The target is GTP-dependent dephospho-CoA kinase.

Target sequence: MLVLPEELREKLKKPFGKVYKTLPDIDGDIVTVGDIVTKTAIENNIIPKLSIFDLKTRRNIPVKINHVFKKVIKVKNPPGCISDEAIESIKYLSTINDRNIALLVDGEEDLLALIVIKYFPIGTYVLYGQPDEGIVVLKINKKLKQEIEEILKQFKKI

Starting nanobody binder, numbered sequentially along the chain: QVQLVESGGGLVQPGGSLRLSCAASGSNIGDLPMGWYRQAPGKQRELVAHILTARLIRYADSVKGRFTISRDNAKNTVYLQMNSLKPEDTAVYYCNELLWFDANEIVPLVGEKQSWGQGTQVTVSS

In silico complex, binder last:
Amino acid sequence: MLVLPEELREKLKKPFGKVYKTLPDIDGDIVTVGDIVTKTAIENNIIPKLSIFDLKTRRNIPVKINHVFKKVIKVKNPPGCISDEAIESIKYLSTINDRNIALLVDGEEDLLALIVIKYFPIGTYVLYGQPDEGIVVLKINKKLKQEIEEILKQFKKI
Amino acid sequence: QVQLVESGGGLVQPGGSLRLSCAASGSNIGDLPMGWYRQAPGKQRELVAHILTARLIRYADSVKGRFTISRDNAKNTVYLQMNSLKPEDTAVYYCNELLWFDANEIVPLVGEKQSWGQGTQVTVSS
Repeated sequence: MLVLPEELREKLKKPFGKVYKTLPDIDGDIVTVGDIVTKTAIENNIIPKLSIFDLKTRRNIPVKINHVFKKVIKVKNPPGCISDEAIESIKYLSTINDRNIALLVDGEEDLLALIVIKYFPIGTYVLYGQPDEGIVVLKINKKLKQEIEEILKQFKKI
Repeated sequence: QVQLVESGGGLVQPGGSLRLSCAASGSNIGDLPMGWYRQAPGKQRELVAHILTARLIRYADSVKGRFTISRDNAKNTVYLQMNSLKPEDTAVYYCNELLWFDANEIVPLVGEKQSWGQGTQVTVSS
């Protein structure tokens, strides 16, 4: 399990991509991280390859997204952490050709964007919410993967 | 569409072992969460083990420590090694893909839309 050190919190508040008020046109595979950005994508007729969002102690599928995923994988990810099962699931999902898959997180999902950037192919788009500012859209590239690796090395391994 | 064929069942004495195979054709099984189910006479079908990766495997409490699920993606096959078999393990065993995989527990995700194979009969009797 990786634990976010307190000194990294401010660094991770800076967005890793451009911030939009509304979704731009995106040509390519999309991974969404967060309830709101996932709902926004689906409402705009965008079906992500992978949607990562939290399960707020409700039963199996959050009703407020109103969408049928092809497959669902559920993992635990404690707040401020990146769990081994979340890493293993994202790594696996990065290798398959399927789309319209949900990764339901019991806990917090926001740090999992770092794992998506690490393992998903260059050219994949990652969308996540920036509180009070909009939606961050990034396109995975080699420089970003290197930056994320350096950030992950600073996490405490337990 | 994935076609799944179960094999390896048989008659064994209590304490015995069997290895079940689930051979897939038509699609690559490595892209699918997979599970073994069983159905005893007069009972509902239940999920006993499921696998996403070699590190993400879960078992029902009734079989934990005795059964081992594995997959060989090169052979497009899922296995169930059953050790220390008991009379209550008597059932027809089926494999299938999962539409819902929980990394922490076996959840009976019934209502899977996939067709079921003929299964393979396991009988544990003195």

All structures and binding outcomes here are computed, not measured.

## Trial 1: position 31

The edit is glutamine in place of Asp31 in the binder's CDR1. The aspartate rests against target Ile96, and its backbone hydrogen-bonds to target Tyr92. If tested, the glutamine variant should come out ahead of the starting design, and it is carried forward.

Gln31 keeps both contacts and adds a hydrogen bond to the backbone of target Asn97. Its longer, neutral side chain can donate hydrogen bonds, which probably suits this target loop.

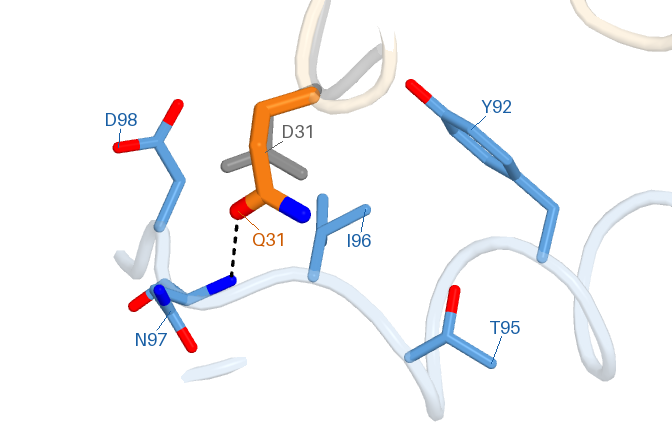
Glutamine (orange) in place of binder Asp31 (gray), with target Tyr92, Ile96 and Asn97 in blue. Throughout, dashed lines are the polar contacts of just the one model drawn; the text counts only contacts that most of the models share.

## Trial 2: positions 31, 52 and 101

The binder takes asparagine in place of Gln31, isoleucine in place of Leu52 and leucine in place of Phe101. Gln31 contacts target Tyr92, Ile96 and Asn97, while Leu52 in CDR2 lies against target Ile73 and Tyr92. Phe101 in CDR3 also meets Ile73 and pairs its backbone with target Val72 and Lys74.

Carrying these edits, the modelled complex appears far less stable than the best design so far, and they are dropped. The binder cannot be placed reliably, and no single edit can be blamed.

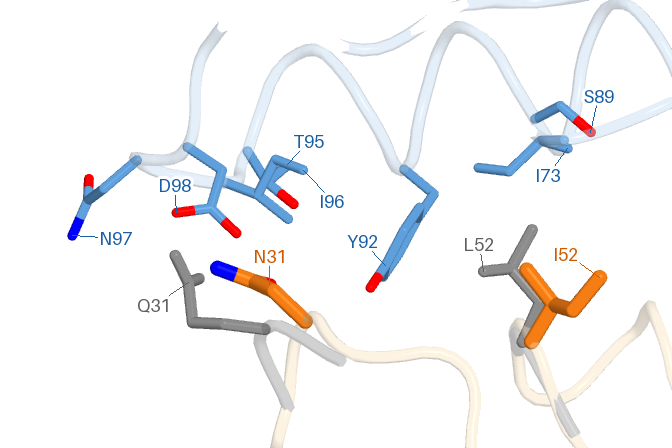
Asparagine and isoleucine in place of binder Gln31 and Leu52, laid onto the earlier pose beside target Ile73, Tyr92 and Ile96.

## Trial 3: position 56

Valine goes in place of Leu56, a CDR2 residue lying against Glu85 and Glu88 on a target helix. When it is introduced, the complex is predicted to be much weaker, so leucine stays.

No dependable binding geometry emerges. Valine is shorter and branches close to the backbone, so it may fail to reach the glutamates' hydrocarbon stems.

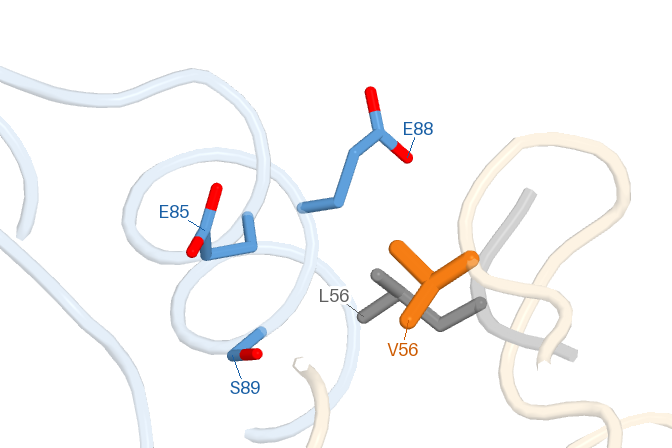
Valine in place of binder Leu56, with target Glu85, Glu88 and Ser89.

## Trial 4: position 52

The edit is phenylalanine in place of binder Leu52, which touches target Ile73 and Tyr92. For this variant, the predicted affinity declines, and leucine is retained.

Phe52 contacts target Ser89 and Tyr92 but leaves Ile73. Binder Pro33 and Leu99 gain contacts with target Tyr92 and Lys71 respectively, while Gln31 loses its hold on target Tyr92, Ile96 and Asn97. The larger ring seems to shift CDR1 out of position.

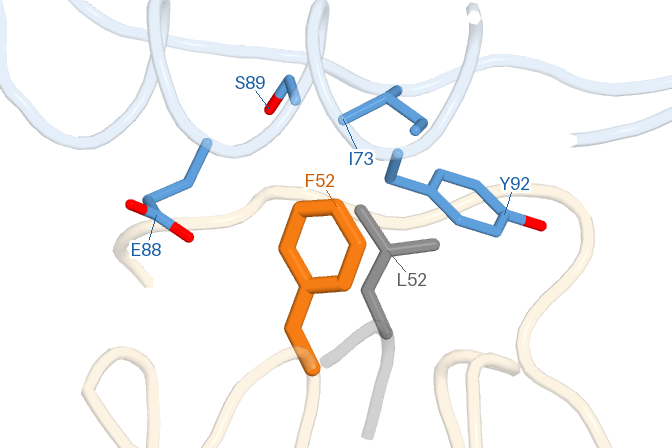
Phenylalanine in place of binder Leu52, with target Ile73, Ser89 and Tyr92.

## Trial 5: position 98

Isoleucine goes in place of Leu98, a CDR3 residue that only grazes target Lys71. Introduced into the binder, it gives a computed affinity that is severely compromised, and it is discarded.

The variant's placement is uncertain, and so slight an original contact does not explain the loss. Leucine may help shape CDR3.

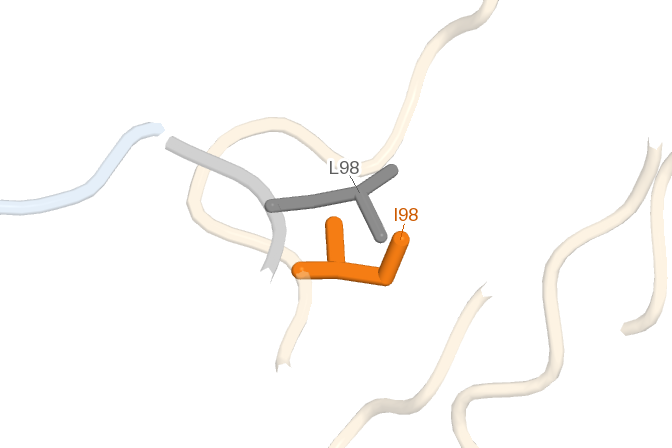
Isoleucine in place of binder Leu98, with no target residue near enough to draw.

## Trial 6: position 31

The edit is histidine in place of binder Gln31, which engages target Tyr92, Ile96 and Asn97. If tested, it should come out far behind the best design so far, so glutamine remains.

His31 keeps only the backbone hydrogen bond to target Tyr92, and binder Thr53 no longer rests on that tyrosine. A rigid ring probably cannot follow the target loop as flexible glutamine does.

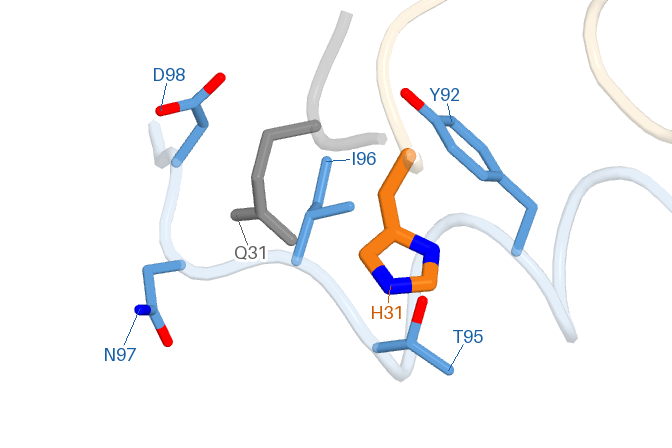
Histidine in place of binder Gln31, with target Tyr92, Ile96 and Asn97.

## Trial 7: position 52

Tyrosine goes in place of binder Leu52, against target Ile73 and Tyr92. Carrying it, the modelled complex appears much less stable than the best design so far, and the edit is set aside.

There is no trustworthy arrangement from which to read contacts. Together with the phenylalanine result, this suggests that an aromatic ring is too bulky here, and burying a hydroxyl may add to the cost.

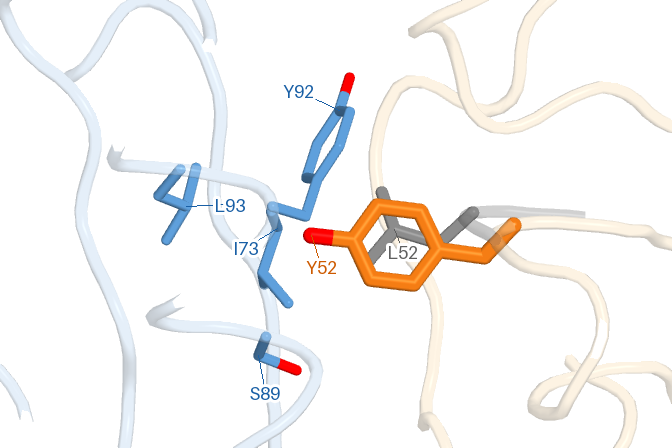
Tyrosine in place of binder Leu52, with target Ile73, Ser89, Tyr92 and Leu93.

## Trial 8: position 30

The edit is serine in place of Gly30 in CDR1, which brushes target Tyr92 and Ile96. When it is introduced, the complex is predicted to be tighter, and serine joins Gln31 in the best design so far.

Ser30 touches the same residues just as lightly, so its own contacts do not explain the gain. Serine allows fewer backbone conformations than glycine and may steady the loop.

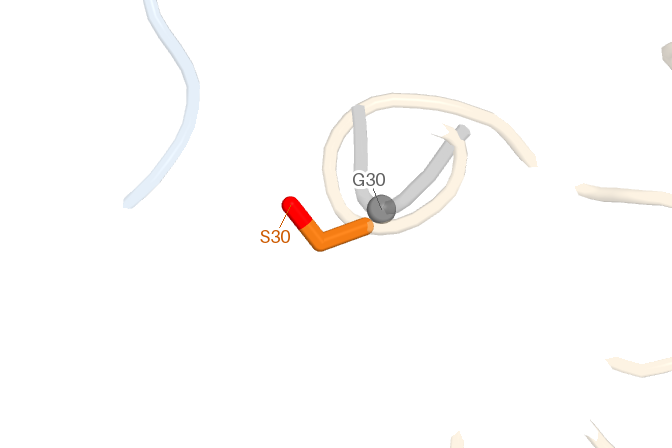
Serine in place of binder Gly30, with no target residue close enough to show.

## Trial 9: position 101

Isoleucine goes in place of binder Phe101, whose ring lies on target Ile73 while its backbone pairs with target Val72 and Lys74. For this variant, the computed affinity falls, so phenylalanine stays.

The backbone pairing survives, but the Ile73 contact disappears. Binder Leu32 also loses its hydrogen bond to target Tyr92, and binder Thr53 parts from target Glu88. The ring may help seat the whole binder.

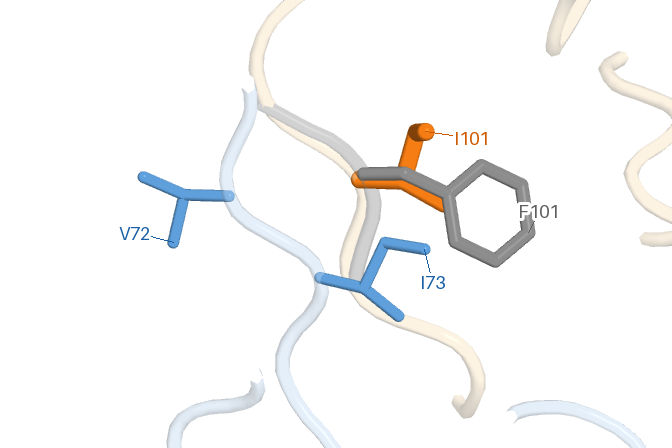
Isoleucine in place of binder Phe101, with target Val72 and Ile73.

## Trial 10: positions 31, 101 and 103

The binder takes isoleucine in place of Gln31, leucine in place of Phe101 and serine in place of Ala103. Gln31 by now bonds to the backbone of target Thr95, besides contacting Tyr92, Ile96 and Asn97. Phe101 runs along target Val72 to Lys74, and Ala103 pairs its backbone with target Lys74 while touching Val75 and Glu85.

Together, the edits give a predicted affinity that is badly compromised, and none is kept. No convincing binding mode is found. Isoleucine cannot make glutamine's side-chain hydrogen bonds, but any of the edits could contribute.

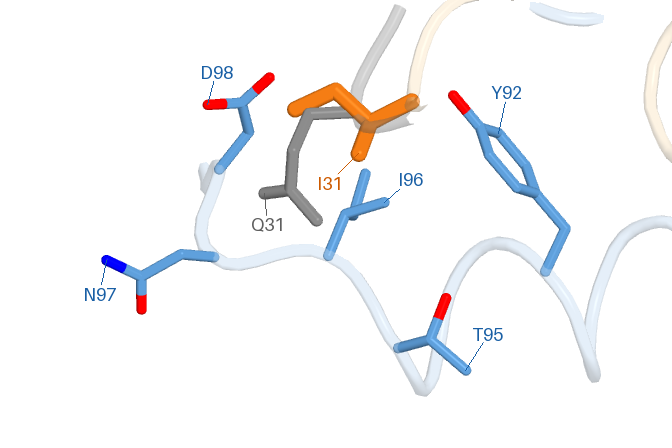
Isoleucine in place of binder Gln31, with target Tyr92, Thr95, Ile96 and Asn97.

## Trial 11: positions 30, 56 and 109

The binder edits are tryptophan in place of Ser30, methionine in place of Leu56 and tyrosine in place of Leu109. Ser30 skims target Tyr92 and Ile96, Leu56 lies on target Glu85 and Glu88, and Leu109 in CDR3 has no lasting target contact. If tested, the combination should come out ahead of the best design so far, and all three edits are carried forward.

Trp30 settles against target Thr95 and Ile96, and binder Gln31 gains packing against target Asn97. Met56 keeps the glutamate contacts, while Tyr109 still has no steady partner. The broad tryptophan ring is a plausible source of the gain, but no trial isolates it.

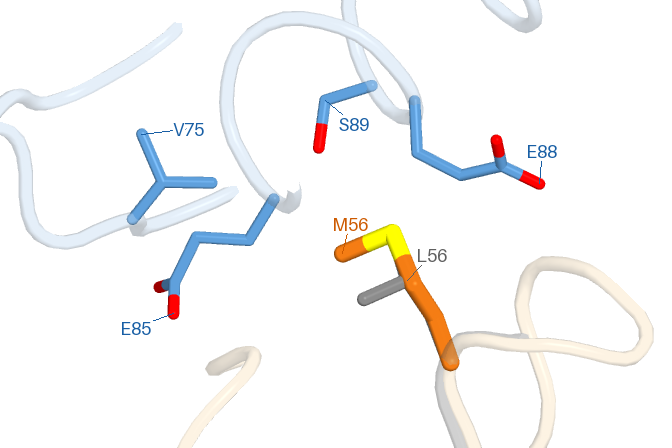
Methionine in place of binder Leu56, with target Val75, Glu85, Glu88 and Ser89.

## Trial 12: position 104

Histidine goes in place of Asn104, a CDR3 residue that touches target Lys76 and hydrogen-bonds to target Glu85. Carrying it, the modelled complex appears about as stable as the best design so far, which keeps asparagine.

His104 preserves both interactions and also leans on Glu85, while binder Ala103 loses contact with that glutamate. The gain and loss may cancel.

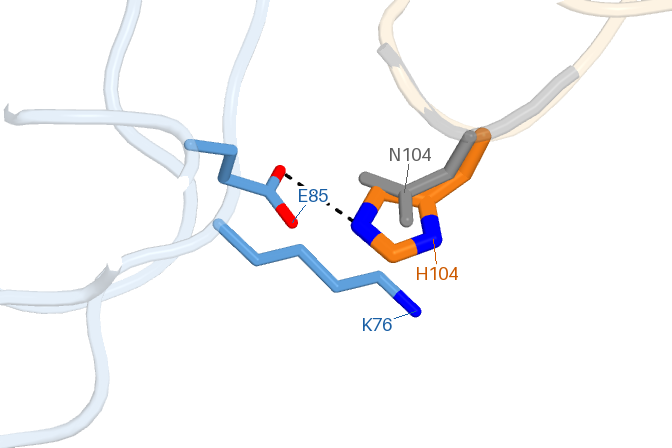
Histidine in place of binder Asn104, with target Lys76 and Glu85.

## Trial 13: positions 55, 98 and 102

The binder takes glutamine in place of Arg55, glutamine in place of Leu98 and leucine in place of Asp102. Arg55 rests on target Glu88, Leu98 hardly reaches target Lys71, and Asp102 forms a salt bridge with target Lys74. When these edits are introduced, the complex is expected to be far weaker, and they are dropped.

The new contacts cannot be assigned with confidence. Removing charges that complement the target could be costly, but so could changing Leu98, which is sensitive on its own.

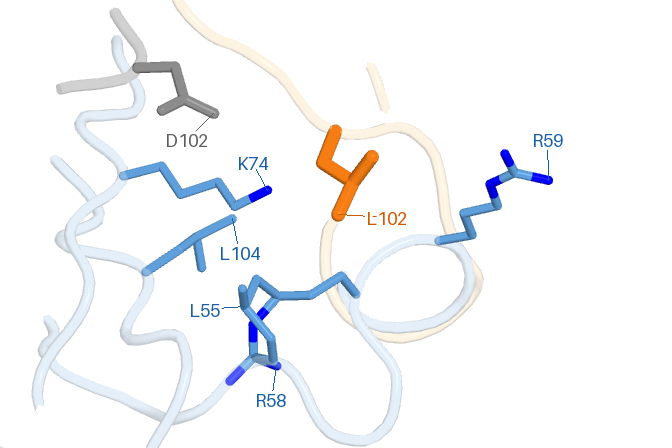
Leucine in place of binder Asp102, laid onto the earlier pose beside target Arg58, Arg59 and Lys74.

## Trial 14: positions 33, 52 and 55

The binder edits are threonine in place of Pro33, arginine in place of Leu52 and lysine in place of Arg55. On the target, Pro33 touches Lys71, Leu52 touches Ile73 and Tyr92, and Arg55 touches Glu88. For this variant, the predicted affinity declines sharply, and the edits are not kept.

The binder finds no well-defined position. A charge in the hydrophobic site of Leu52 is a likely problem, though the three effects cannot be separated.

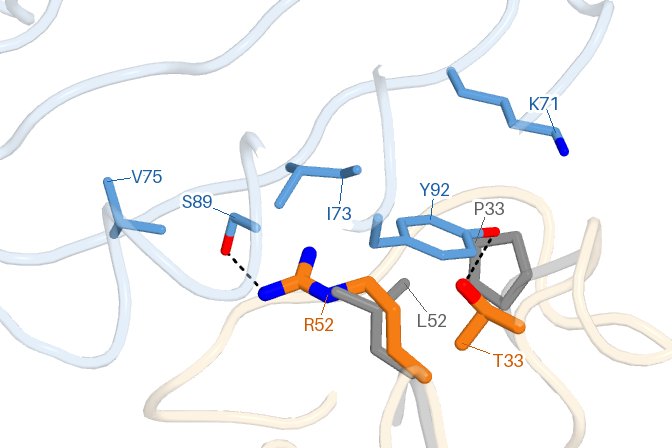
Arginine and threonine in place of binder Leu52 and Pro33, with target Lys71, Ile73 and Tyr92.

## Trial 15: position 101

Tryptophan goes in place of binder Phe101, which covers target Ile73 and bonds to the backbone of target Val72 and Lys74. Introduced into the binder, it gives a computed affinity that is compromised, so phenylalanine remains.

Trp101 makes the same contacts, which leaves the decline unexplained. Its larger ring may fit less comfortably.

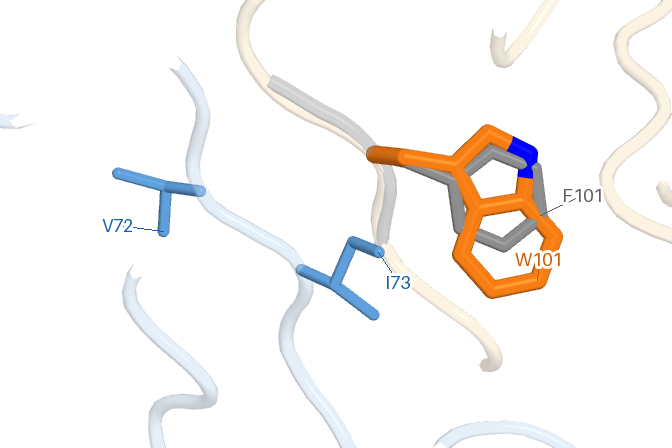
Tryptophan in place of binder Phe101, with target Val72 and Ile73.

## The resulting design

The best design overall comes from trial 11 and is predicted to bind far better than the start. It differs by Trp30, Gln31, Met56 and Tyr109.

Final sequence: QVQLVESGGGLVQPGGSLRLSCAASGSNIWQLPMGWYRQAPGKQRELVAHILTARMIRYADSVKGRFTISRDNAKNTVYLQMNSLKPEDTAVYYCNELLWFDANEIVPYVGEKQSWGQGTQVTVSS

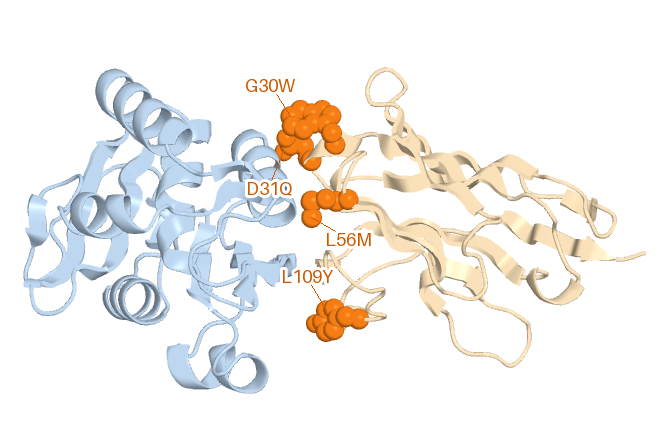
The whole final complex, with the target pale blue, the binder pale orange and side chains that differ from the start as orange spheres.

## What the target wants

The predictions favor a binder whose CDR3 pairs backbone to backbone with target Val72 and Lys74, through Leu99, Phe101 and Ala103. Phenylalanine suits position 101 better than isoleucine or tryptophan. Binder Glu97 and Asp102 form salt bridges with target Lys71 and Lys74, though neither is edited alone, and either asparagine or histidine at binder position 104 can bond to target Glu85.

In CDR2, they favor leucine at 52 against target Ile73 and Tyr92, and leucine or methionine at 56 along target Glu85 and Glu88. In CDR1, they favor glutamine at 31 to bond with the target loop around Asn97. At 30, serine is preferred to glycine, and tryptophan belongs to the best combination.

The binder edits to avoid, by these predictions, are aromatic rings at 52, histidine at 31, valine at 56 and isoleucine at 98, even though Leu98 scarcely meets the target.